Nanobody design against a Desulfovibrionaceae antibiotic biosynthesis monooxygenase

A glutamate on a strand, in the company of valine, leucine and isoleucine side chains, marks the site on this antibiotic biosynthesis monooxygenase from Desulfovibrionaceae. Every structure and every effect on binding described here comes from computation rather than experiment.

Target sequence: METICVHVLFEARPGFGDRLAKVLLRLQDNSRKDSGCLQYDMHRLPDDPDQFMLYERWESQELLDAHLGAEHLAGVQKEMADVLVDKPLITIWNPLKGE

Starting nanobody (VHH): QVQLVESGGGLVQAGGSLRLSCAVSGRISYIDAMGWFRQAPGKEREFVATIGWYDGDTLYADSVKGRFTISRDTAKNMVFLQMNSLKIEDTALYYCAVLIFFSGPDFDDPENYDYWGQGTQVTVSS

Computed backbone of the complex, before any changes:
């Protein structure tokens, strides 16, 4: 019941934006198939083609953890190390609910 | 928030053994690895050992290979360092650290680690 919301900012090395986009689209397609994935949407900054934003929603922490251990993610993580300028900024959010 | 709490440090004679523990409190998502680093007075923080959170793969500094063993309990969010055949040179403040996904491929680089504990003192006497 506790939806986990994740916001990620990626920055490609200068000129590596198109390479990063291909990796991110493959990650998006595969992650959307992982159990518990409610939303997994990639975005590209209009004024800087080397910058990207990912928004994720997961049914539970347990299912997010299973995603993080998935084999398809390990391969993508290694590819990203070659194209990212620095580690992505990852922040975890709760939905804002009426109480 | 997230806190890492080391325990198990203390005074031990050379040749002896000590077991360090690190517990993660709070909610951490995206753990890729956990590791141990150490800092002796007047020296920079140096790599000791790391373990991949999901695959269990280990990496050790050459100076501790064969003497130290890192392990983890993912159900309890804990990591351990078994230290055997301790030497006077092993005297240091030992830190537990967490590496988050996408932080880079160099698991022995302290700059890649995102969360750190306060450290536990290990003192080896002759």
């Amino acid at each position: 019941m506790e939806t986990i919301c994740v916001h990620v900012l990626f920055e490609a090395r200068p000129g590596f934006g198109d390479r990063l986009a291909k990796v991110l689209l493959r990650l998006q397609d595969n992650s959307r198939k992982d159990s518990g994935c409610l939303q997994y949407d990639m975005h590209r900054l209009p004024d800087d083609p080397d910058q990207f934003m990912l928004y994720e929603r997961w049914e539970s922490q347990e299912l997010l953890d299973a995603h993080l251990g998935a084999e398809h993610l390990a391969g993508v993580q290694k590819e990203m190390a070659d194209v990212l300028v620095d580690k992505p900024l990852i922040t975890i959010w709760n939905p804002l609910k009426g109480e | 928030q997230v806190q890492l709490v080391e325990s198990g440090g203390g005074l031990v004679q050379a040749g002896g053994s000590l077991r360090l523990s690190c517990a993660v409190s709070g909610r951490i998502s995206y753990i890729d690895a956990m590791g141990w680093f150490r800092q002796a007075p007047g020296k920079e923080r140096e790599f000791v050992a790391t373990i991949g959170w999901y695959d269990g793969d280990t990496l050790y500094a050459d100076s501790v290979k064969g003497r130290f063993t890192i392990s983890r309990d993912t159900a309890k969010n804990m990591v351990f360092l078994q230290m055997n055949s301790l030497k006077i040179e092993d005297t240091a403040l030992y830190y537990c650290a967490v590496l988050i996904f996408f932080s880079g491929p160099d698991f022995d680089d302290p700059e890649n680690y995102d969360y750190w504990g306060q450290g536990t003192q290990v003192t080896v006497s002759s």

Numbering is sequential along each chain, not by an antibody scheme. In the binder's CDR1, Tyr30 hydrogen bonds to that glutamate, target Glu56, and lies against target Val6, Leu64, Leu68, Ile90 and Ile92. CDR2 meets a helix, while CDR3 reaches both helix and loop residues. Each trial edits the parent sequence, meaning the best design so far.

Trial 1. Against the target, the S29E/Y54R/F102Y form is predicted to perform worse than the parent sequence. Beforehand, binder Ser29 hydrogen bonds to target Gln61, binder Tyr54 covers target Leu68 and Gly69, and binder Phe102 rests against target Gln77, Met80 and Pro88. The variant cannot be placed reliably, so contacts do not show which edit is responsible.

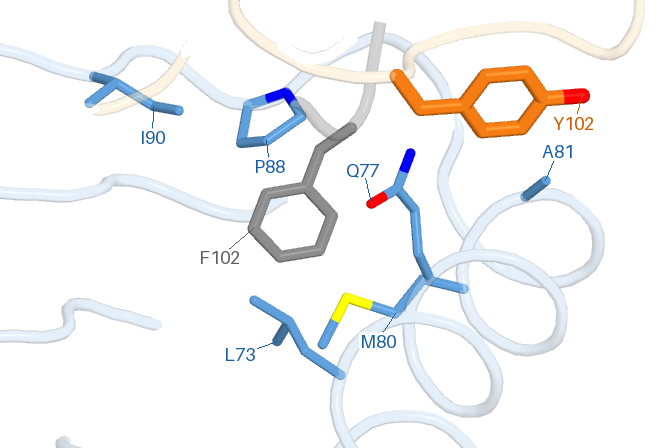
F102Y overlaid on the parent pose near target Gln77, Met80 and Pro88, with the old side chain gray, the new one orange and target residues blue. Throughout, dashed lines are the polar contacts of just the one model drawn; the text counts only contacts that most of the models share.

Trial 2. With Y54S/I100T/F101L/N112S in place, the nanobody is expected to bind less well. Binder Phe101 originally contacts target Leu68, Leu73 and Gln77, while binder Ile100 and Asn112 only graze target Ile90 and Lys87, respectively. No dependable pose emerges. Removing the rings at binder positions 54 and 101 may leave target Leu68 poorly covered.

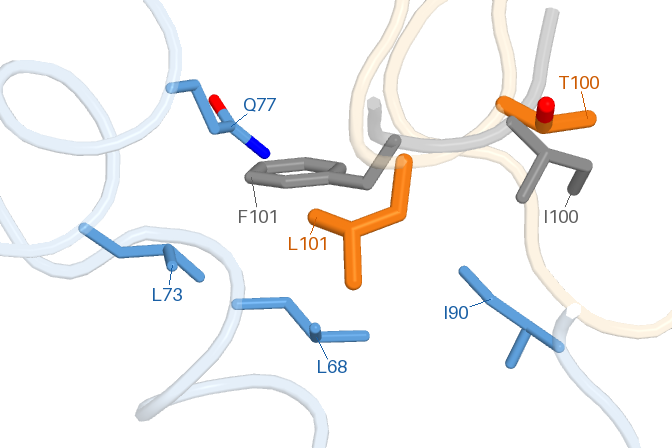
F101L and I100T beside target Leu68, Leu73, Gln77 and Ile90.

Trial 3. With F101P, predicted affinity decreases. Proline removes the aromatic ring from target Leu68, Leu73 and Gln77 and restricts the CDR3 backbone. Either effect could matter in this parent sequence, though the variant's position is too uncertain to tell.

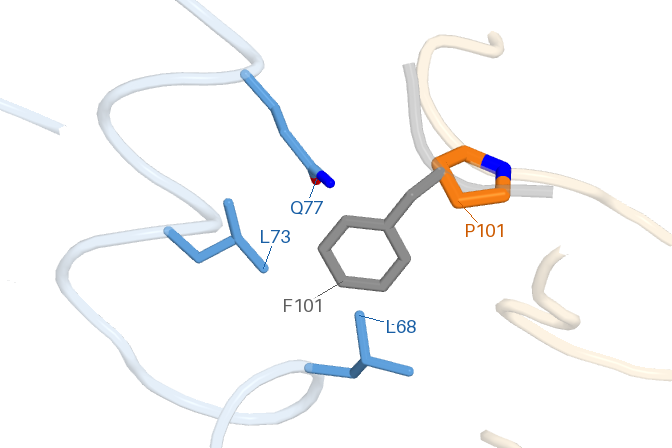
F101P with target Leu68, Leu73 and Gln77.

Trial 4. The expectation is that F102Y alone weakens binding. The edit adds only a hydroxyl to the ring lying against target Gln77, Met80 and Pro88, yet the model finds no convincing placement. Perhaps CDR3, with its present neighboring residues, cannot accommodate that polar group.

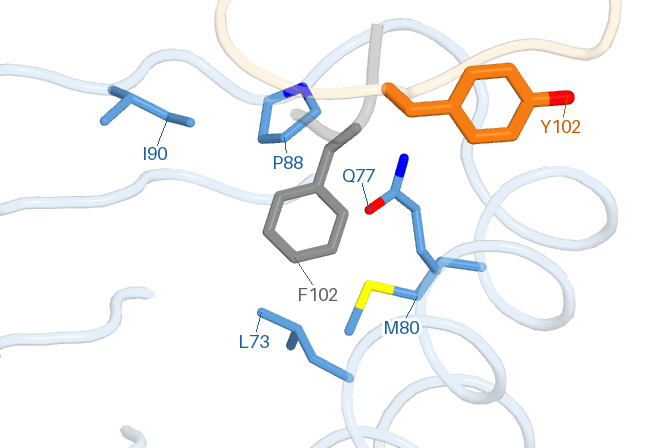
F102Y overlaid on the parent pose among target Leu73, Gln77, Met80 and Pro88.

Trial 5. The D32E/Y54F/F102E form is computed to perform worse than the parent sequence. Two edits are conservative: one lengthens binder Asp32, which brushes target Gln77, and one removes the hydroxyl of binder Tyr54. The third puts a charge where a ring met target Met80 and Pro88. That seems the likeliest cost, but it is not isolated and the new contacts are unresolved.

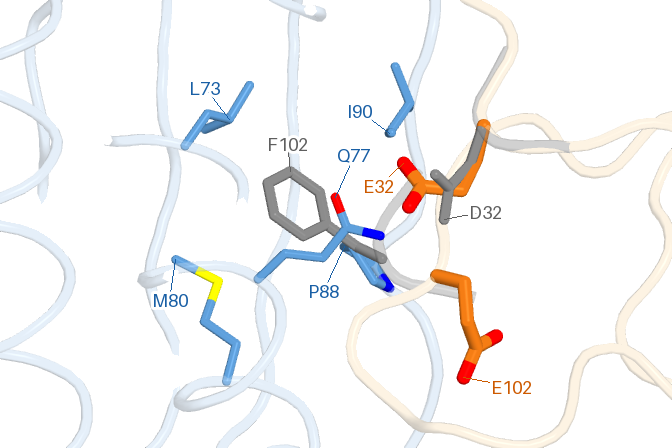
F102E and D32E overlaid on the parent pose near target Gln77, Met80 and Pro88.

Trial 6. With D32Y in place, the nanobody is predicted to bind less well. Binder Asp32 has only marginal contact with target Gln77, and the tyrosine variant has no trustworthy pose. Added bulk or lost charge could disturb CDR1, but so light a contact does not explain the result.

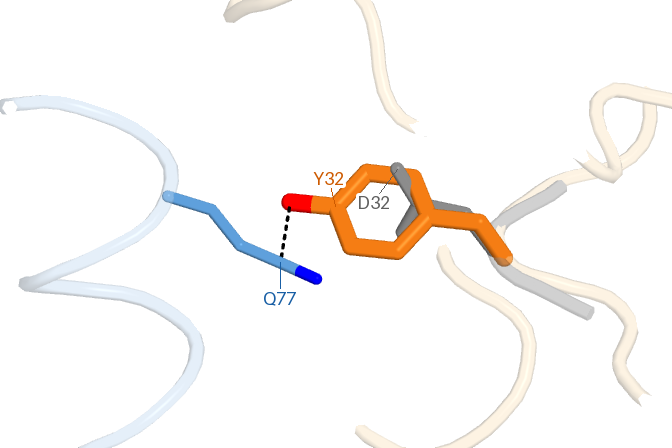
D32Y next to target Gln77.

Trial 7. With S103E, modelled affinity falls. Binder Ser103 leans on target Lys87, so a glutamate could in principle form a salt bridge there, but no reliable structure supports one. The longer side chain may fit poorly or be repelled by nearby target Asp86.

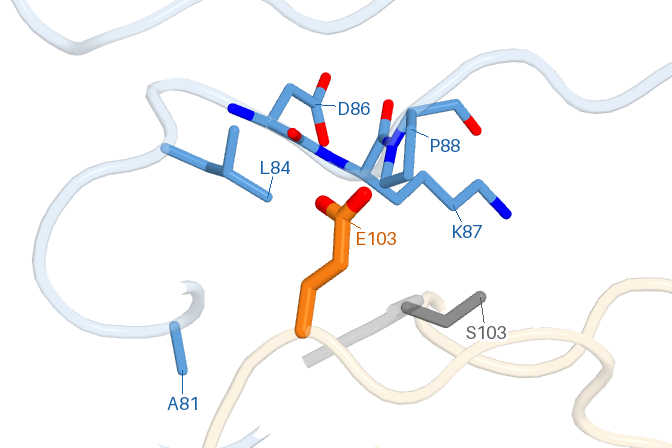
S103E overlaid on the parent pose near target Leu84, Asp86 and Lys87.

Trial 8. The prediction is that D32N/F102I/P105T weakens binding, so the starting design remains the parent sequence. Binder Asp32 is peripheral and binder Pro105 has no lasting target contact, leaving Phe102 as the only well-engaged binder residue changed. Branched isoleucine may cover target Met80 and Pro88 less well than a flat ring, although the variant's placement is uncertain.

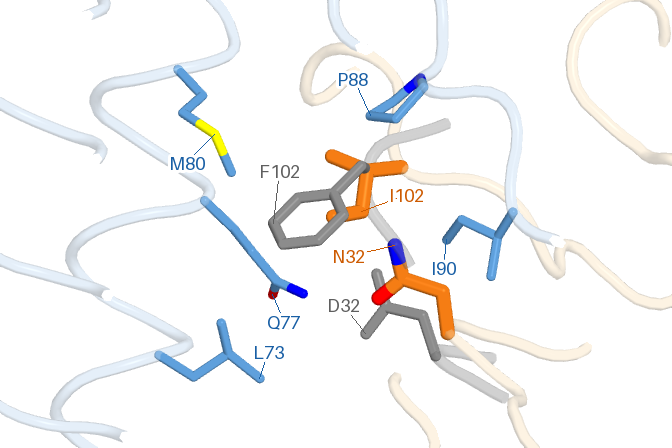
F102I and D32N with target Gln77, Met80 and Pro88.

Trial 9. Against the target, the Y54R/I100L/P105L form is predicted to perform better than the parent sequence, and replaces it. Binder Arg54 lies against target Asp65, where tyrosine met target Leu68 and Gly69. Binder Leu100 hydrogen bonds through its backbone to target Lys87, which binder Leu105 also brushes. The pose shifts: binder Tyr30 gives up target Val6 and its hydrogen bond to Glu56 for hydrogen bonds to target Gln61 and Asp65, and binder Ser29 leaves target Ile92 to bond with the backbone of Ile90. Arginine near an aspartate is chemically sensible, but Y54R also appears in trial 1, and no single edit can take the credit.

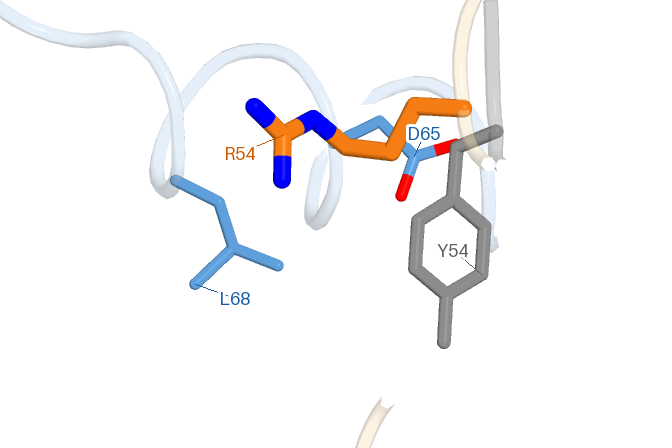
Y54R near target Asp65 and Leu68, with the old binder overlaid on the new pose.

Trial 10. With Y30D/R54K/F101W in place, the nanobody is expected to bind far worse. Besides its hydrogen bonds, binder Tyr30 offers a ring to target Leu68, Ile90 and Ile92, a surface ill suited to a short, charged aspartate. Lysine preserves the charge near target Asp65, while tryptophan may crowd target Leu68 and Leu73. With no credible pose, these remain inferences.

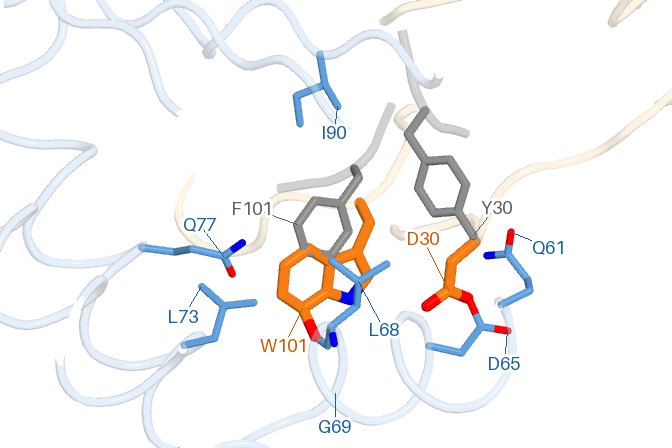
F101W and Y30D with target Gln61, Asp65, Leu68, Leu73 and Ile90.

Trial 11. With I28V/S29D/Y30R/L100V, predicted affinity drops sharply. In the parent sequence, binder Ser29 and Tyr30 both hydrogen bond to the backbone of target Ile90, which binder Ile28 grazes, and binder Leu100 bonds to target Lys87. The variant cannot be positioned with confidence. Two new charges against a largely hydrophobic strand may be costly, and the loss of binder Tyr30 is shared with trial 10.

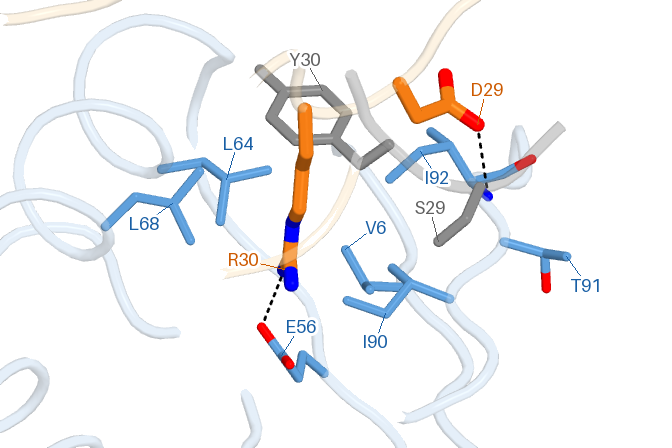
Y30R and S29D among target Val6, Glu56, Leu64, Ile90 and Ile92.

Trial 12. The calculation suggests that L100A/F101L/F102I greatly weakens binding. Binder Phe101 had covered target Leu68, Leu73, Gln77 and Ile90, and binder Phe102 had reached target Gln77, Met80, Leu84, Lys87 and Pro88. The replacements are all nonpolar but smaller, and their contacts are undetermined. Hydrophobic character alone appears insufficient in this stretch of CDR3.

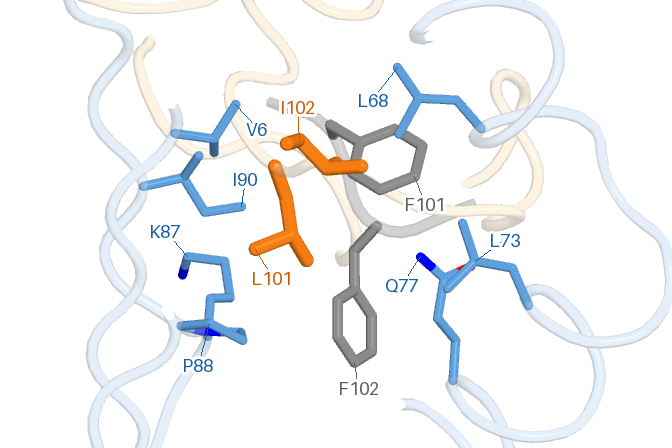
F101L and F102I with target Leu68, Leu73, Gln77, Pro88 and Ile90.

Trial 13. The R54Y/L100R/F101L/S103G form is computed to perform far worse than the parent sequence. It withdraws arginine from target Asp65, introduces one near the like charge of target Lys87, removes the ring from target Leu68 and Leu73, and deletes the binder Ser103 hydroxyl that now bonds to target Gln77. Any of these could contribute, and no settled pose distinguishes them.

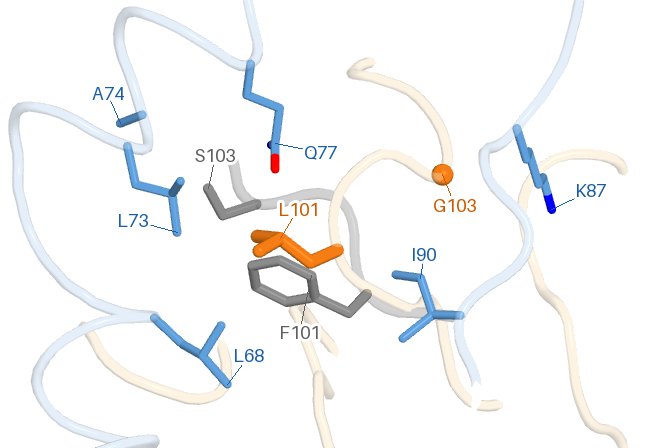
F101L and S103G near target Leu68, Leu73, Gln77 and Lys87.

Trial 14. With D114A in place, the nanobody is predicted to bind better, and the edit is carried forward. Binder Asp114 forms a salt bridge with target Lys87, whereas alanine scarcely reaches it. The pose moves again: binder Arg27 and Ser29 gain contact with target Ile92, and Ser29 switches its hydrogen bond from target Ile90 to Gln61. Binder Tyr30 loses its bonds to target Gln61 and Asp65. Releasing the salt bridge may allow a better overall fit.

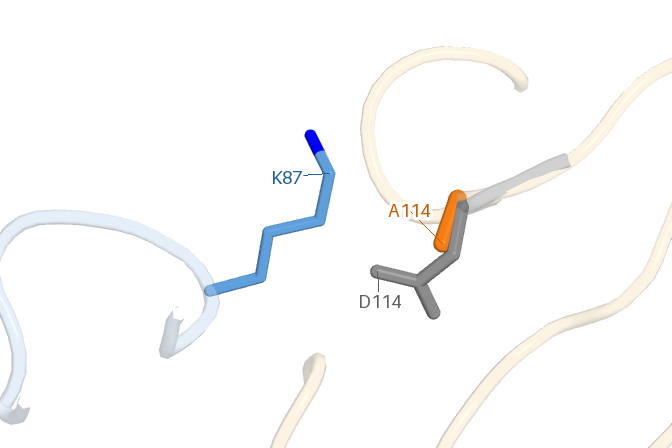
D114A beside target Lys87, with the old binder overlaid on the new pose.

Trial 15. With F102Y on this parent sequence, predicted affinity decreases, and the edit is not kept. Tyrosine retains the ring's contacts with target Phe10, Gln77, Met80 and Pro88, along with its backbone hydrogen bond to Gln77. The hydroxyl gains no partner, and binder Asp32 loses a hydrogen bond to target Gln77. The extra polarity may carry a cost that no new contact repays.

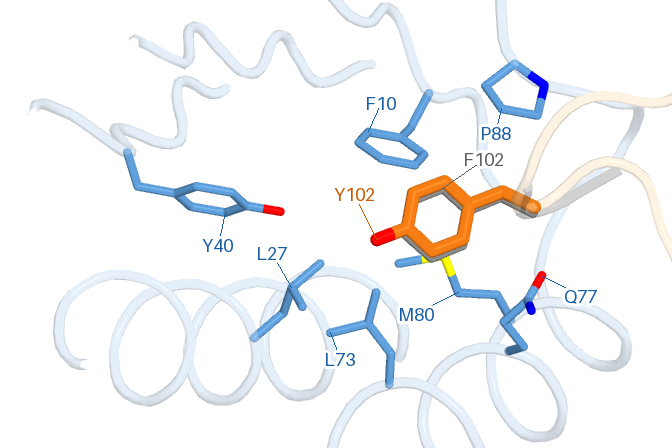
F102Y among target Phe10, Leu27, Tyr40, Gln77, Met80 and Pro88.

Trial 16. The prediction is that I28T/S29E/F101P/F102Y strengthens binding, and all four edits are kept. Binder Tyr102 holds the previous ring's contacts and adds target Leu27 and Leu73, while binder Pro101 only skims the surface. Binder Glu29 lies against target Ile4 and Gln61, bonding to the latter through its backbone, and binder Thr28 has no persistent contact. Binder Gln1 gains target Thr91 and Ile92, although binder Asp32 again loses its hydrogen bond. Proline may let tyrosine settle deeper, which would explain why two edits unfavorable alone are tolerated together, but the CDR1 edits could also account for the gain.

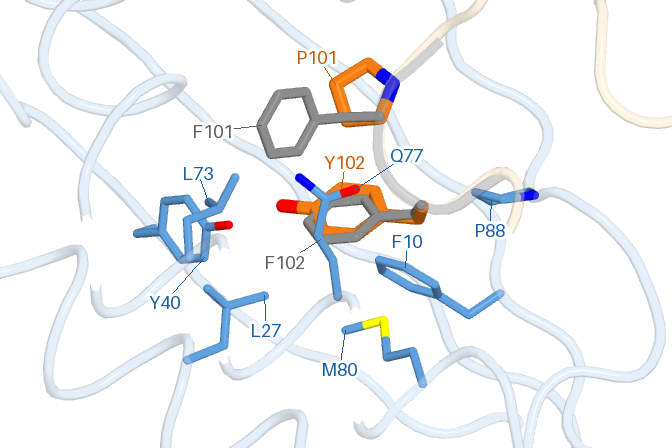
F102Y and F101P with target Phe10, Leu27, Leu73, Gln77 and Met80.

The best design overall comes from trial 16 and carries I28T/S29E/Y54R/I100L/F101P/F102Y/P105L/D114A. It is predicted to bind far better than the start, with moderate confidence in the modelled interface.

Final sequence: QVQLVESGGGLVQAGGSLRLSCAVSGRTEYIDAMGWFRQAPGKEREFVATIGWRDGDTLYADSVKGRFTISRDTAKNMVFLQMNSLKIEDTALYYCAVLLPYSGLDFDDPENYAYWGQGTQVTVSS

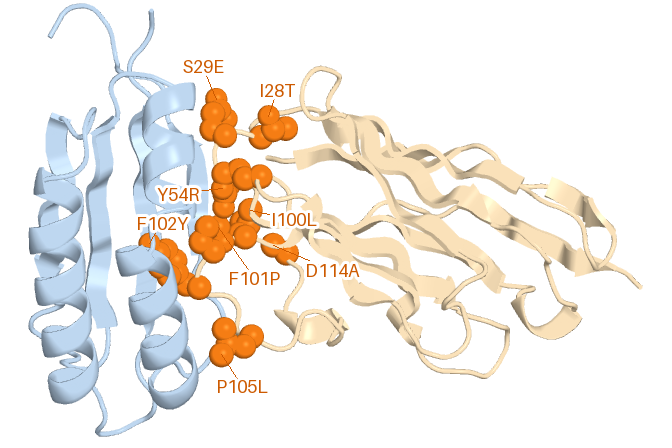
The whole final complex, with the target pale blue, the binder pale orange and side chains that differ from the start as orange spheres.

The predictions favor a binder with two aromatic anchors. Binder Tyr30 sits among target Val6, Leu64, Leu68, Ile90 and Ile92 and, in the final design, again hydrogen bonds to target Glu56. A ring at binder position 102 occupies the patch around target Phe10, Met80 and Pro88. Phenylalanine is preferred there while binder Phe101 remains, and tyrosine comes out ahead only alongside Pro101, Thr28 and Glu29.

Around these anchors, the favored design sets binder Arg54 against target Asp65 and Leu68, binder Leu100 against target Ile90, and binder Leu105 against target Lys78 and Ala81. Binder Gln1, Arg27 and Glu29 add hydrogen bonds to target Ile92, Asn94 and Gln61, respectively. Target Lys87 does not appear to reward an acidic partner at the positions tried: serine is preferred to glutamate at binder 103, and alanine to aspartate at 114.

The predictions disfavor tyrosine at binder position 32, as well as variants with a charge at 30, glutamate or isoleucine at 102, or leucine or tryptophan at 101, though all but the first are seen only in combination. Binder positions 101 and 102 are best evaluated together and with CDR1, because single edits there do not foretell the combined result.